# Exploring a nanobody interface with a CopG family protein

The target is a CopG family ribbon-helix-helix protein from Stenotrophomonas: MTLTPKPPLTAVLPKVSLSSTLRQALAARARAAGVSESEAVRQWLTAYLARPQLLRSPVAGPRDDRLSPIQASRDLADRVRREAQRQHVSVAELIRRVVAFQVL

The starting nanobody is: QVQLVESGGGSVQAGGSLRLSCAASGQTFLLNVMGWFRQAPGKEREGVAALRSVSGSTYYADSVKGRFTVSLDNAKNTVYLQMNSLKPEDTALYYCAADAFILLENWESPKLAYWGQGTQVTVSA

The target's site includes helical residues from Arg29 to Tyr48, a loop bearing Arg51, Gln53 and Leu55, and the chain's end from Val98 to Leu104. Numbering is sequential along each chain. Mutations always belong to the binder, and the residues they touch to the target. All structures and outcomes here are a model's predictions, plausible but never measured.

## 1. p.Phe29Tyr and p.Phe101Leu

Binder Phe29 lies against target Ala33, Ala40, Gln43 and Trp44, and binder Phe101 against a patch including Trp44, Tyr48 and target Phe101. What do tyrosine and leucine do here?

The mutant is a better predicted binder and becomes the parent sequence. Tyr29 adds Val35 contact and a backbone hydrogen bond with Trp44, while Leu101 trades Trp44, Ala47 and Gln102 for Gln53 and Leu55. Either mutation could be responsible.

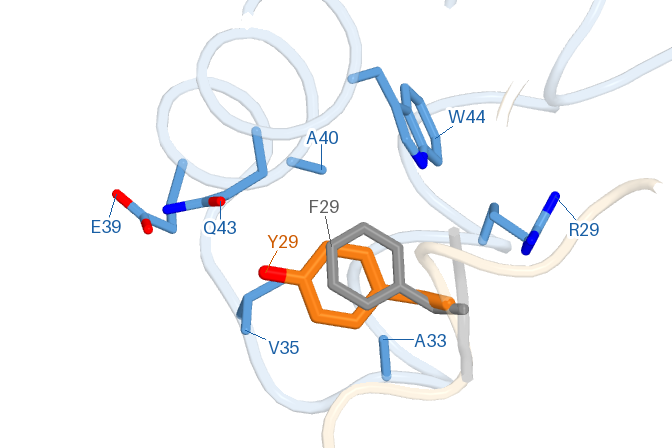
p.Phe29Tyr, old side chain gray and new orange, with target Ala33, Val35 and Trp44 in blue. Only one of the repeated predictions is pictured each time, with dashes for its possible hydrogen bonds; the description keeps to bonds found in a majority of the models.

## 2. p.Val54Tyr and p.Leu101Phe

Binder Val54 touches target Val103 and Leu104, and Leu101 the Tyr48 patch. What if both become aromatic?

Binding is predicted to weaken greatly. Tyr54 leaves its hydrophobic partners to hydrogen-bond with Arg29. Binder Phe101 keeps most of leucine's contacts, so position 54 seems the likelier cause.

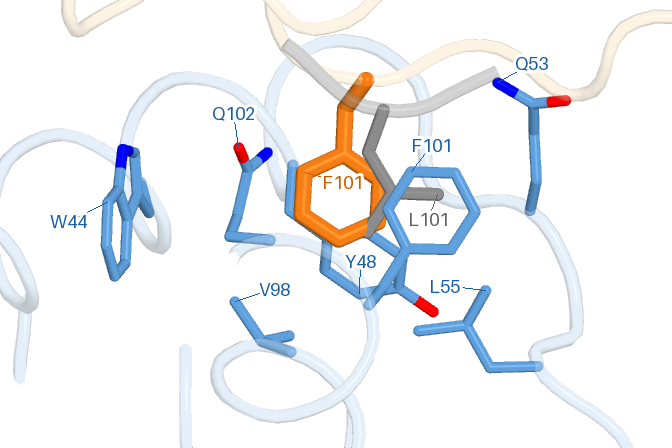
p.Leu101Phe among target Trp44, Tyr48 and Phe101.

## 3. p.Val54Arg and p.Leu103Lys

How do positive charges fare in place of binder Val54, beside target Leu104, and Leu103, against Gln53?

This is a far poorer predicted binder, with no reliable placement. Charge may suit valine's hydrophobic surroundings badly.

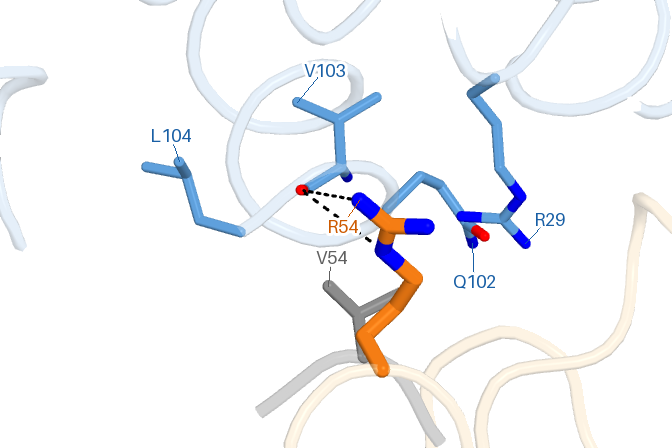
p.Val54Arg near target Arg29, Val103 and Leu104.

## 4. p.Leu101Gly and p.Leu103Asp

Binder Leu101 occupies the target's Tyr48 patch, and Leu103 meets Gln53. What follows from substituting glycine and aspartate?

The pair is computed to be strongly unfavorable, and its position is uncertain. Removing both leucines probably sacrifices hydrophobic burial.

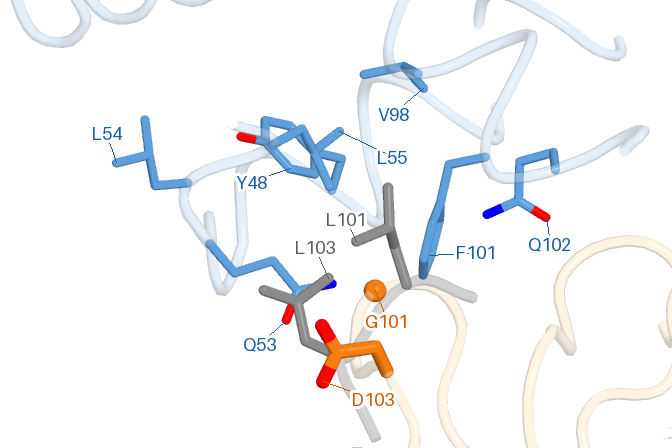
p.Leu101Gly and p.Leu103Asp with target Tyr48, Gln53 and Leu55.

## 5. p.Tyr29Trp and p.Val54Ala

Binder Tyr29 has backbone hydrogen bonds with target Arg29 and Trp44, while Val54 touches Val103 and Leu104. What if one grows and the other shrinks?

The mutant is predicted to bind much more weakly. Trp29 keeps its packing but loses those bonds, and Ala54 loses Val103. Either loss could matter.

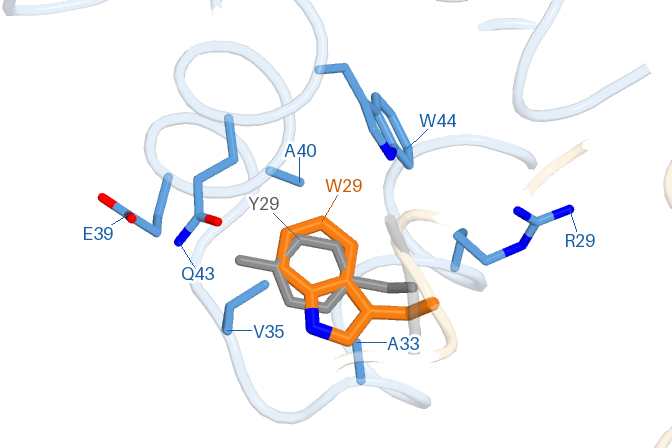
p.Tyr29Trp beside target Arg29, Val35 and Trp44.

## 6. p.Ser55Asn and p.Leu112Ile

Binder Ser55 only grazes target Leu104, as Leu112 does Arg51. Do conservative mutations here matter?

They are predicted to weaken binding sharply, leaving no dependable arrangement. The parent's marginal contacts do not explain this.

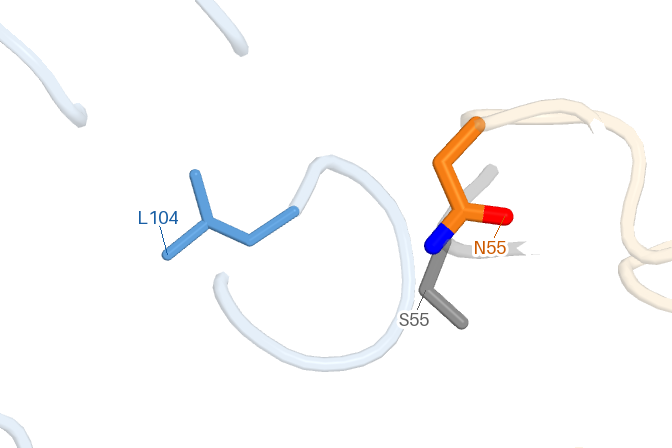
p.Ser55Asn beside target Leu104.

## 7. p.Leu101His and p.Leu112Asp

What happens when binder Leu101, on the target's Tyr48 patch, and Leu112, brushing Arg51, turn polar?

A much poorer predicted binder results, without a settled pose. Histidine may be too polar for this largely hydrophobic patch.

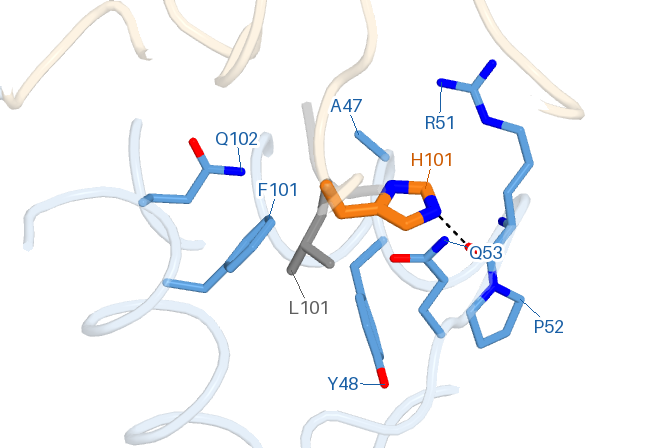
p.Leu101His near target Tyr48, Arg51 and Phe101.

## 8. p.Asn32Lys

Binder Asn32 rests on target Phe101 and Gln102. How does a longer, positive side chain fare?

In this parent sequence, lysine is computed to be highly unfavorable. The complex is too uncertain to show why.

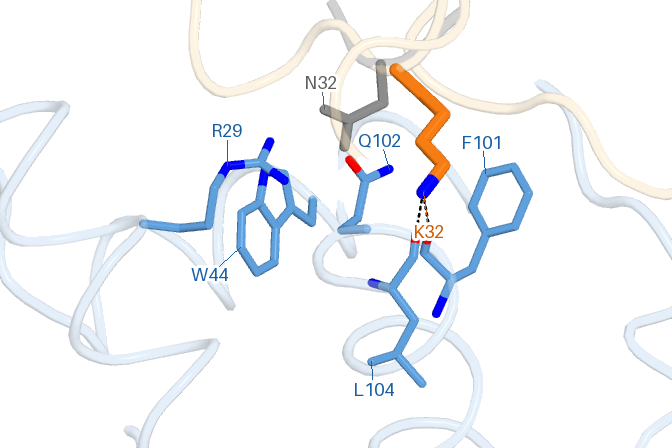
p.Asn32Lys with target Arg29, Phe101 and Gln102.

## 9. p.Leu30Val and p.Val33Gly

What comes of trimming binder Leu30, against target Gln43, and Val33, against target Phe101?

Predicted binding is far weaker, with no clear docking position. Lost packing or a looser CDR1 loop could be responsible.

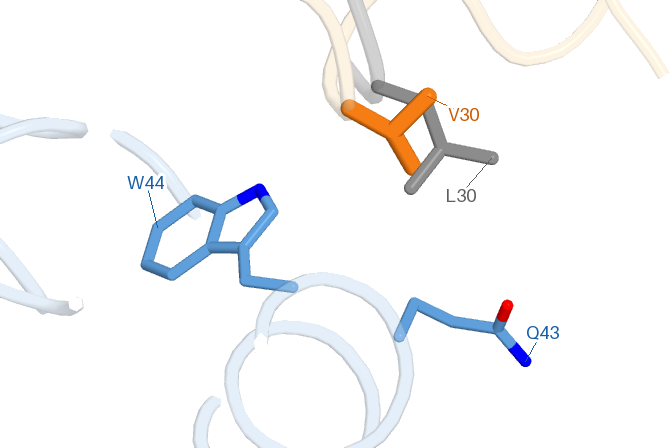
p.Leu30Val beside target Gln43 and Trp44.

## 10. p.Asn32Lys and p.Leu101Phe

Binder Asn32 touches target Phe101 and Gln102, and Leu101 the Tyr48 patch. What do these previously tried mutations do together?

The mutant is predicted to bind more tightly and becomes the parent sequence. Lys32 hydrogen-bonds to the backbone of Gln102 and Leu104. Binder Phe101 gains Trp44, Ala47 and Gln102, although its CDR3 loop loses contacts with Gln53.

Only phenylalanine separates this from mutant 8, so the ring may seat the nanobody where lysine can reach backbone carbonyls.

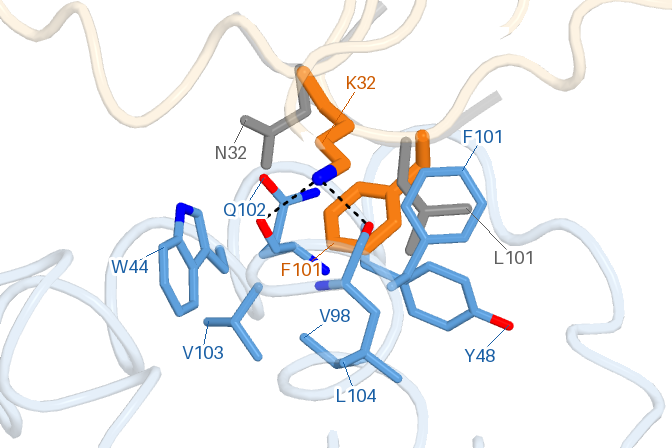
p.Leu101Phe and p.Asn32Lys with target Trp44, Tyr48, Gln102 and Leu104.

## 11. p.Asp99Asn and p.Ala100Tyr

Binder Asp99 forms a salt bridge with target Arg51, and Ala100 a backbone hydrogen bond with Gln102. What if charge is removed and bulk added?

The change is computed to be very unfavorable, with no trustworthy pose. Asparagine cannot preserve the salt bridge, and tyrosine may crowd the interface.

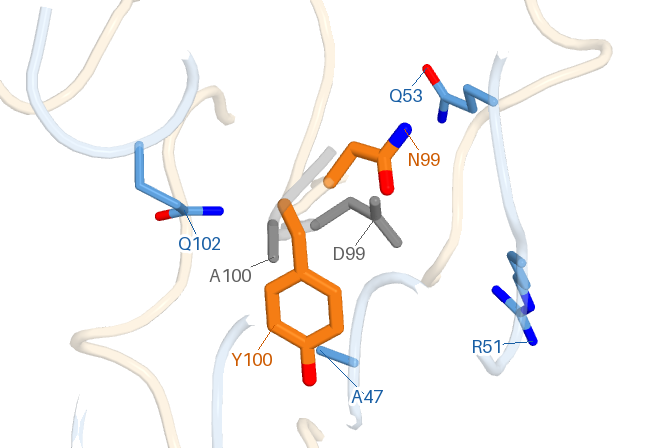
p.Ala100Tyr and p.Asp99Asn near target Arg51 and Gln102.

## 12. p.Lys32Phe

Binder Lys32 touches target Phe101 and bonds to the nearby backbone. How does an aromatic ring compare?

It makes a far poorer predicted binder that cannot be placed reliably. The ring's inability to donate those hydrogen bonds is a likely reason.

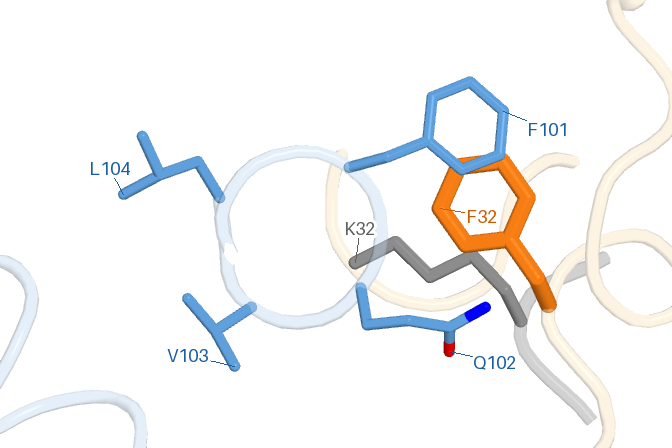
p.Lys32Phe beside target Phe101, Gln102 and Leu104.

## 13. p.Pro110Gly

Binder Pro110 makes no lasting contact with the target. Does glycine change anything?

The mutation is predicted to strengthen binding and joins the parent sequence. Gly110 also lacks a stable partner, so contacts offer no explanation. Added flexibility might help CDR3 settle.

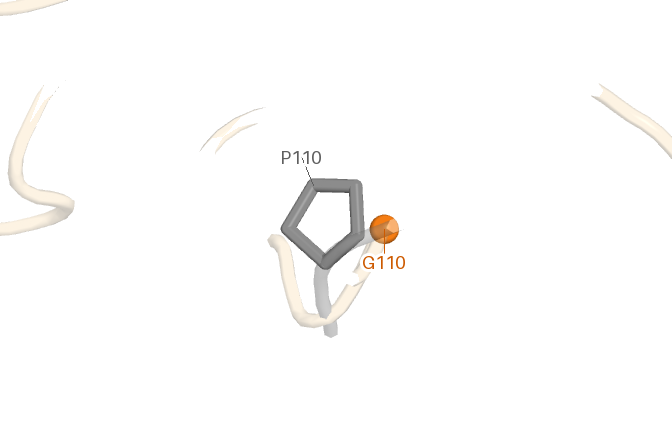
p.Pro110Gly, with no target residue near enough to draw.

## 14. p.Leu30Trp and p.Phe101Gly

Binder Leu30 meets target Gln43, while binder Phe101 covers the Tyr48 patch. What if the former grows and the latter loses its side chain?

Much weaker binding is predicted, with no definite orientation. Vacating the aromatic patch is probably costly, though tryptophan may contribute.

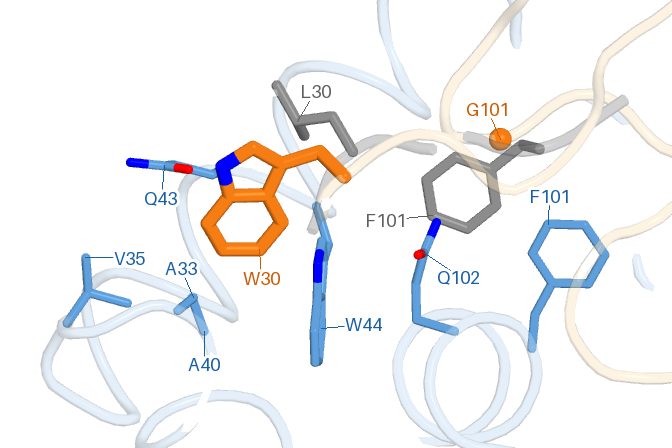
p.Phe101Gly and p.Leu30Trp with target Gln43, Trp44 and Phe101.

## 15. p.Ala100Pro and p.Leu103Phe

Binder Ala100 has a backbone bond with target Gln102, and Leu103 leans on target Phe101. How do proline and phenylalanine fare?

The mutant is a poorer predicted binder. Yet Pro100 keeps the bond, and Phe103 adds Gln53, Leu55 and Arg56. These contacts do not explain the decline, though loop strain might.

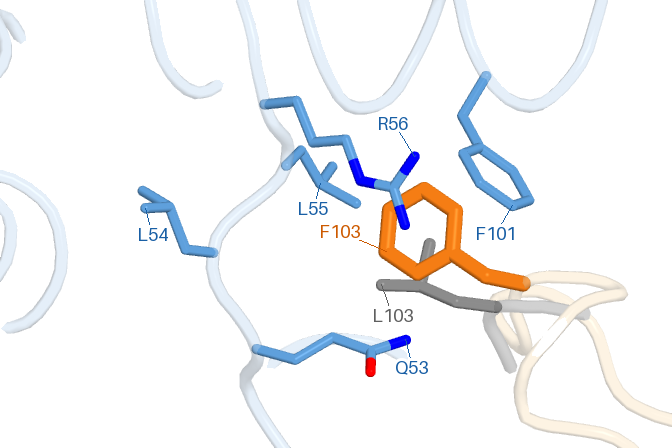
p.Leu103Phe near target Gln53, Leu55, Arg56 and Phe101.

## 16. p.Tyr29Glu and p.Leu30Tyr

Binder Tyr29 nestles among target Ala33, Val35, Ala40 and Trp44, with Leu30 against Gln43. What do glutamate and tyrosine bring?

They are predicted to weaken binding severely, and the pose becomes uncertain. Glutamate's charge probably fits the nonpolar surface poorly.

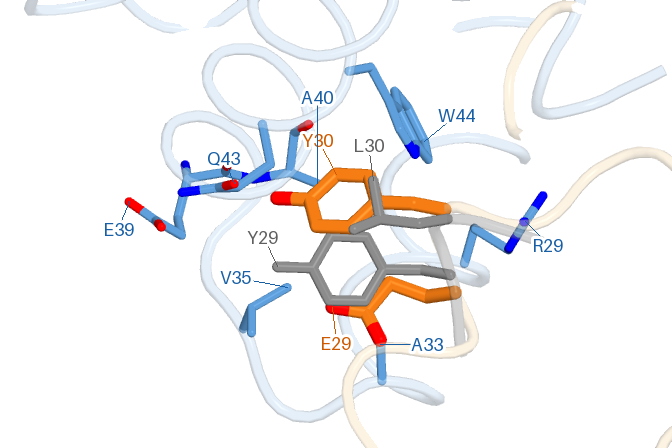
p.Tyr29Glu and p.Leu30Tyr laid onto the earlier design's pose, with target Val35, Gln43 and Trp44.

## 17. p.Leu30Phe

What if binder Leu30, against target Gln43, becomes aromatic on its own?

This mutant is predicted to bind more weakly. Phe30 reaches Trp44, but binder Tyr29 loses its packing against Gln43 and Trp44, suggesting that the rings compete for space.

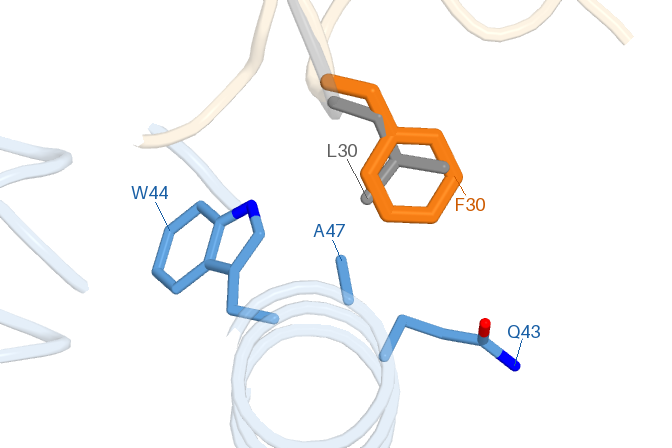
p.Leu30Phe beside target Gln43, Trp44 and Ala47.

## 18. p.Val33Phe and p.Ala100Ser

Binder Val33 skims target Phe101, and Ala100 has its backbone bond with Gln102. What do an added ring and hydroxyl do?

Together they are computed to be unfavorable. Ser100 keeps the bond, and Phe33 finds no steady partner. Binder Arg52 loses its hold on target Phe101 and Leu104, which may explain the decline.

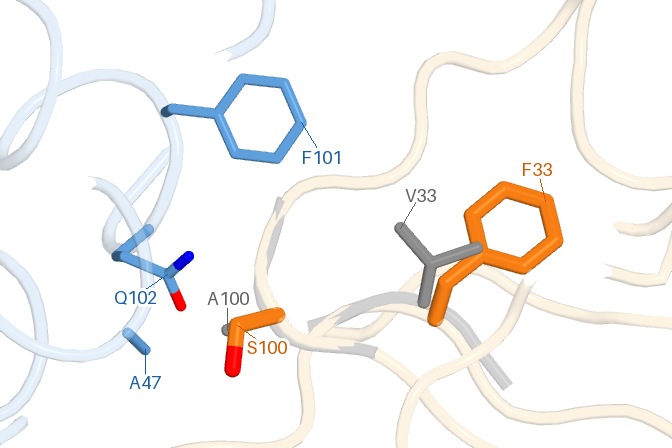
p.Ala100Ser and p.Val33Phe near target Ala47, Phe101 and Gln102.

## What this target wants

Mutant 13 is the best design and a far better predicted binder than the start. It carries p.Phe29Tyr, p.Asn32Lys and p.Pro110Gly: QVQLVESGGGSVQAGGSLRLSCAASGQTYLLKVMGWFRQAPGKEREGVAALRSVSGSTYYADSVKGRFTVSLDNAKNTVYLQMNSLKPEDTALYYCAADAFILLENWESGKLAYWGQGTQVTVSA

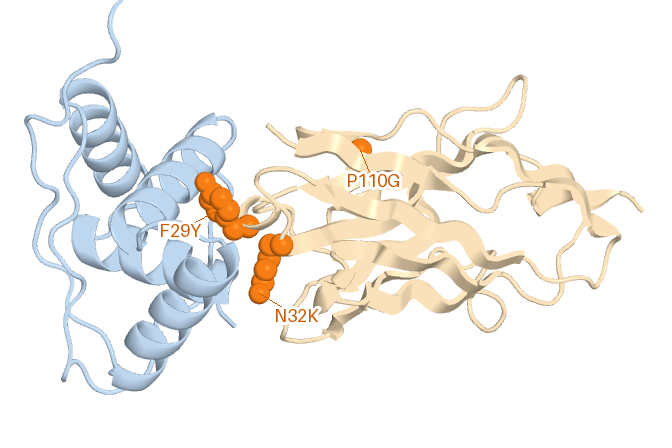
The final complex, target pale blue and binder pale orange, with side chains that differ from the start as orange spheres.

The predictions favor aromatic anchors on the binder: Tyr29 against target Ala33, Val35, Ala40 and Trp44, and Phe101 against target Trp44, Tyr48 and Phe101. Binder Lys32 and Arg52 donate hydrogen bonds to the backbone at the target's end, with lysine favored only alongside binder Phe101. An acidic binder Asp99 pairs with target Arg51.

Around these, the predictions favor moderately sized aliphatic residues at binder positions 30, 33, 54 and 103, alanine at 100 and glycine at 110. They disfavor rings at 30 and 32. On the less certain evidence of paired mutations, they also disfavor charge at 29 or 54 and tiny or polar residues at 101.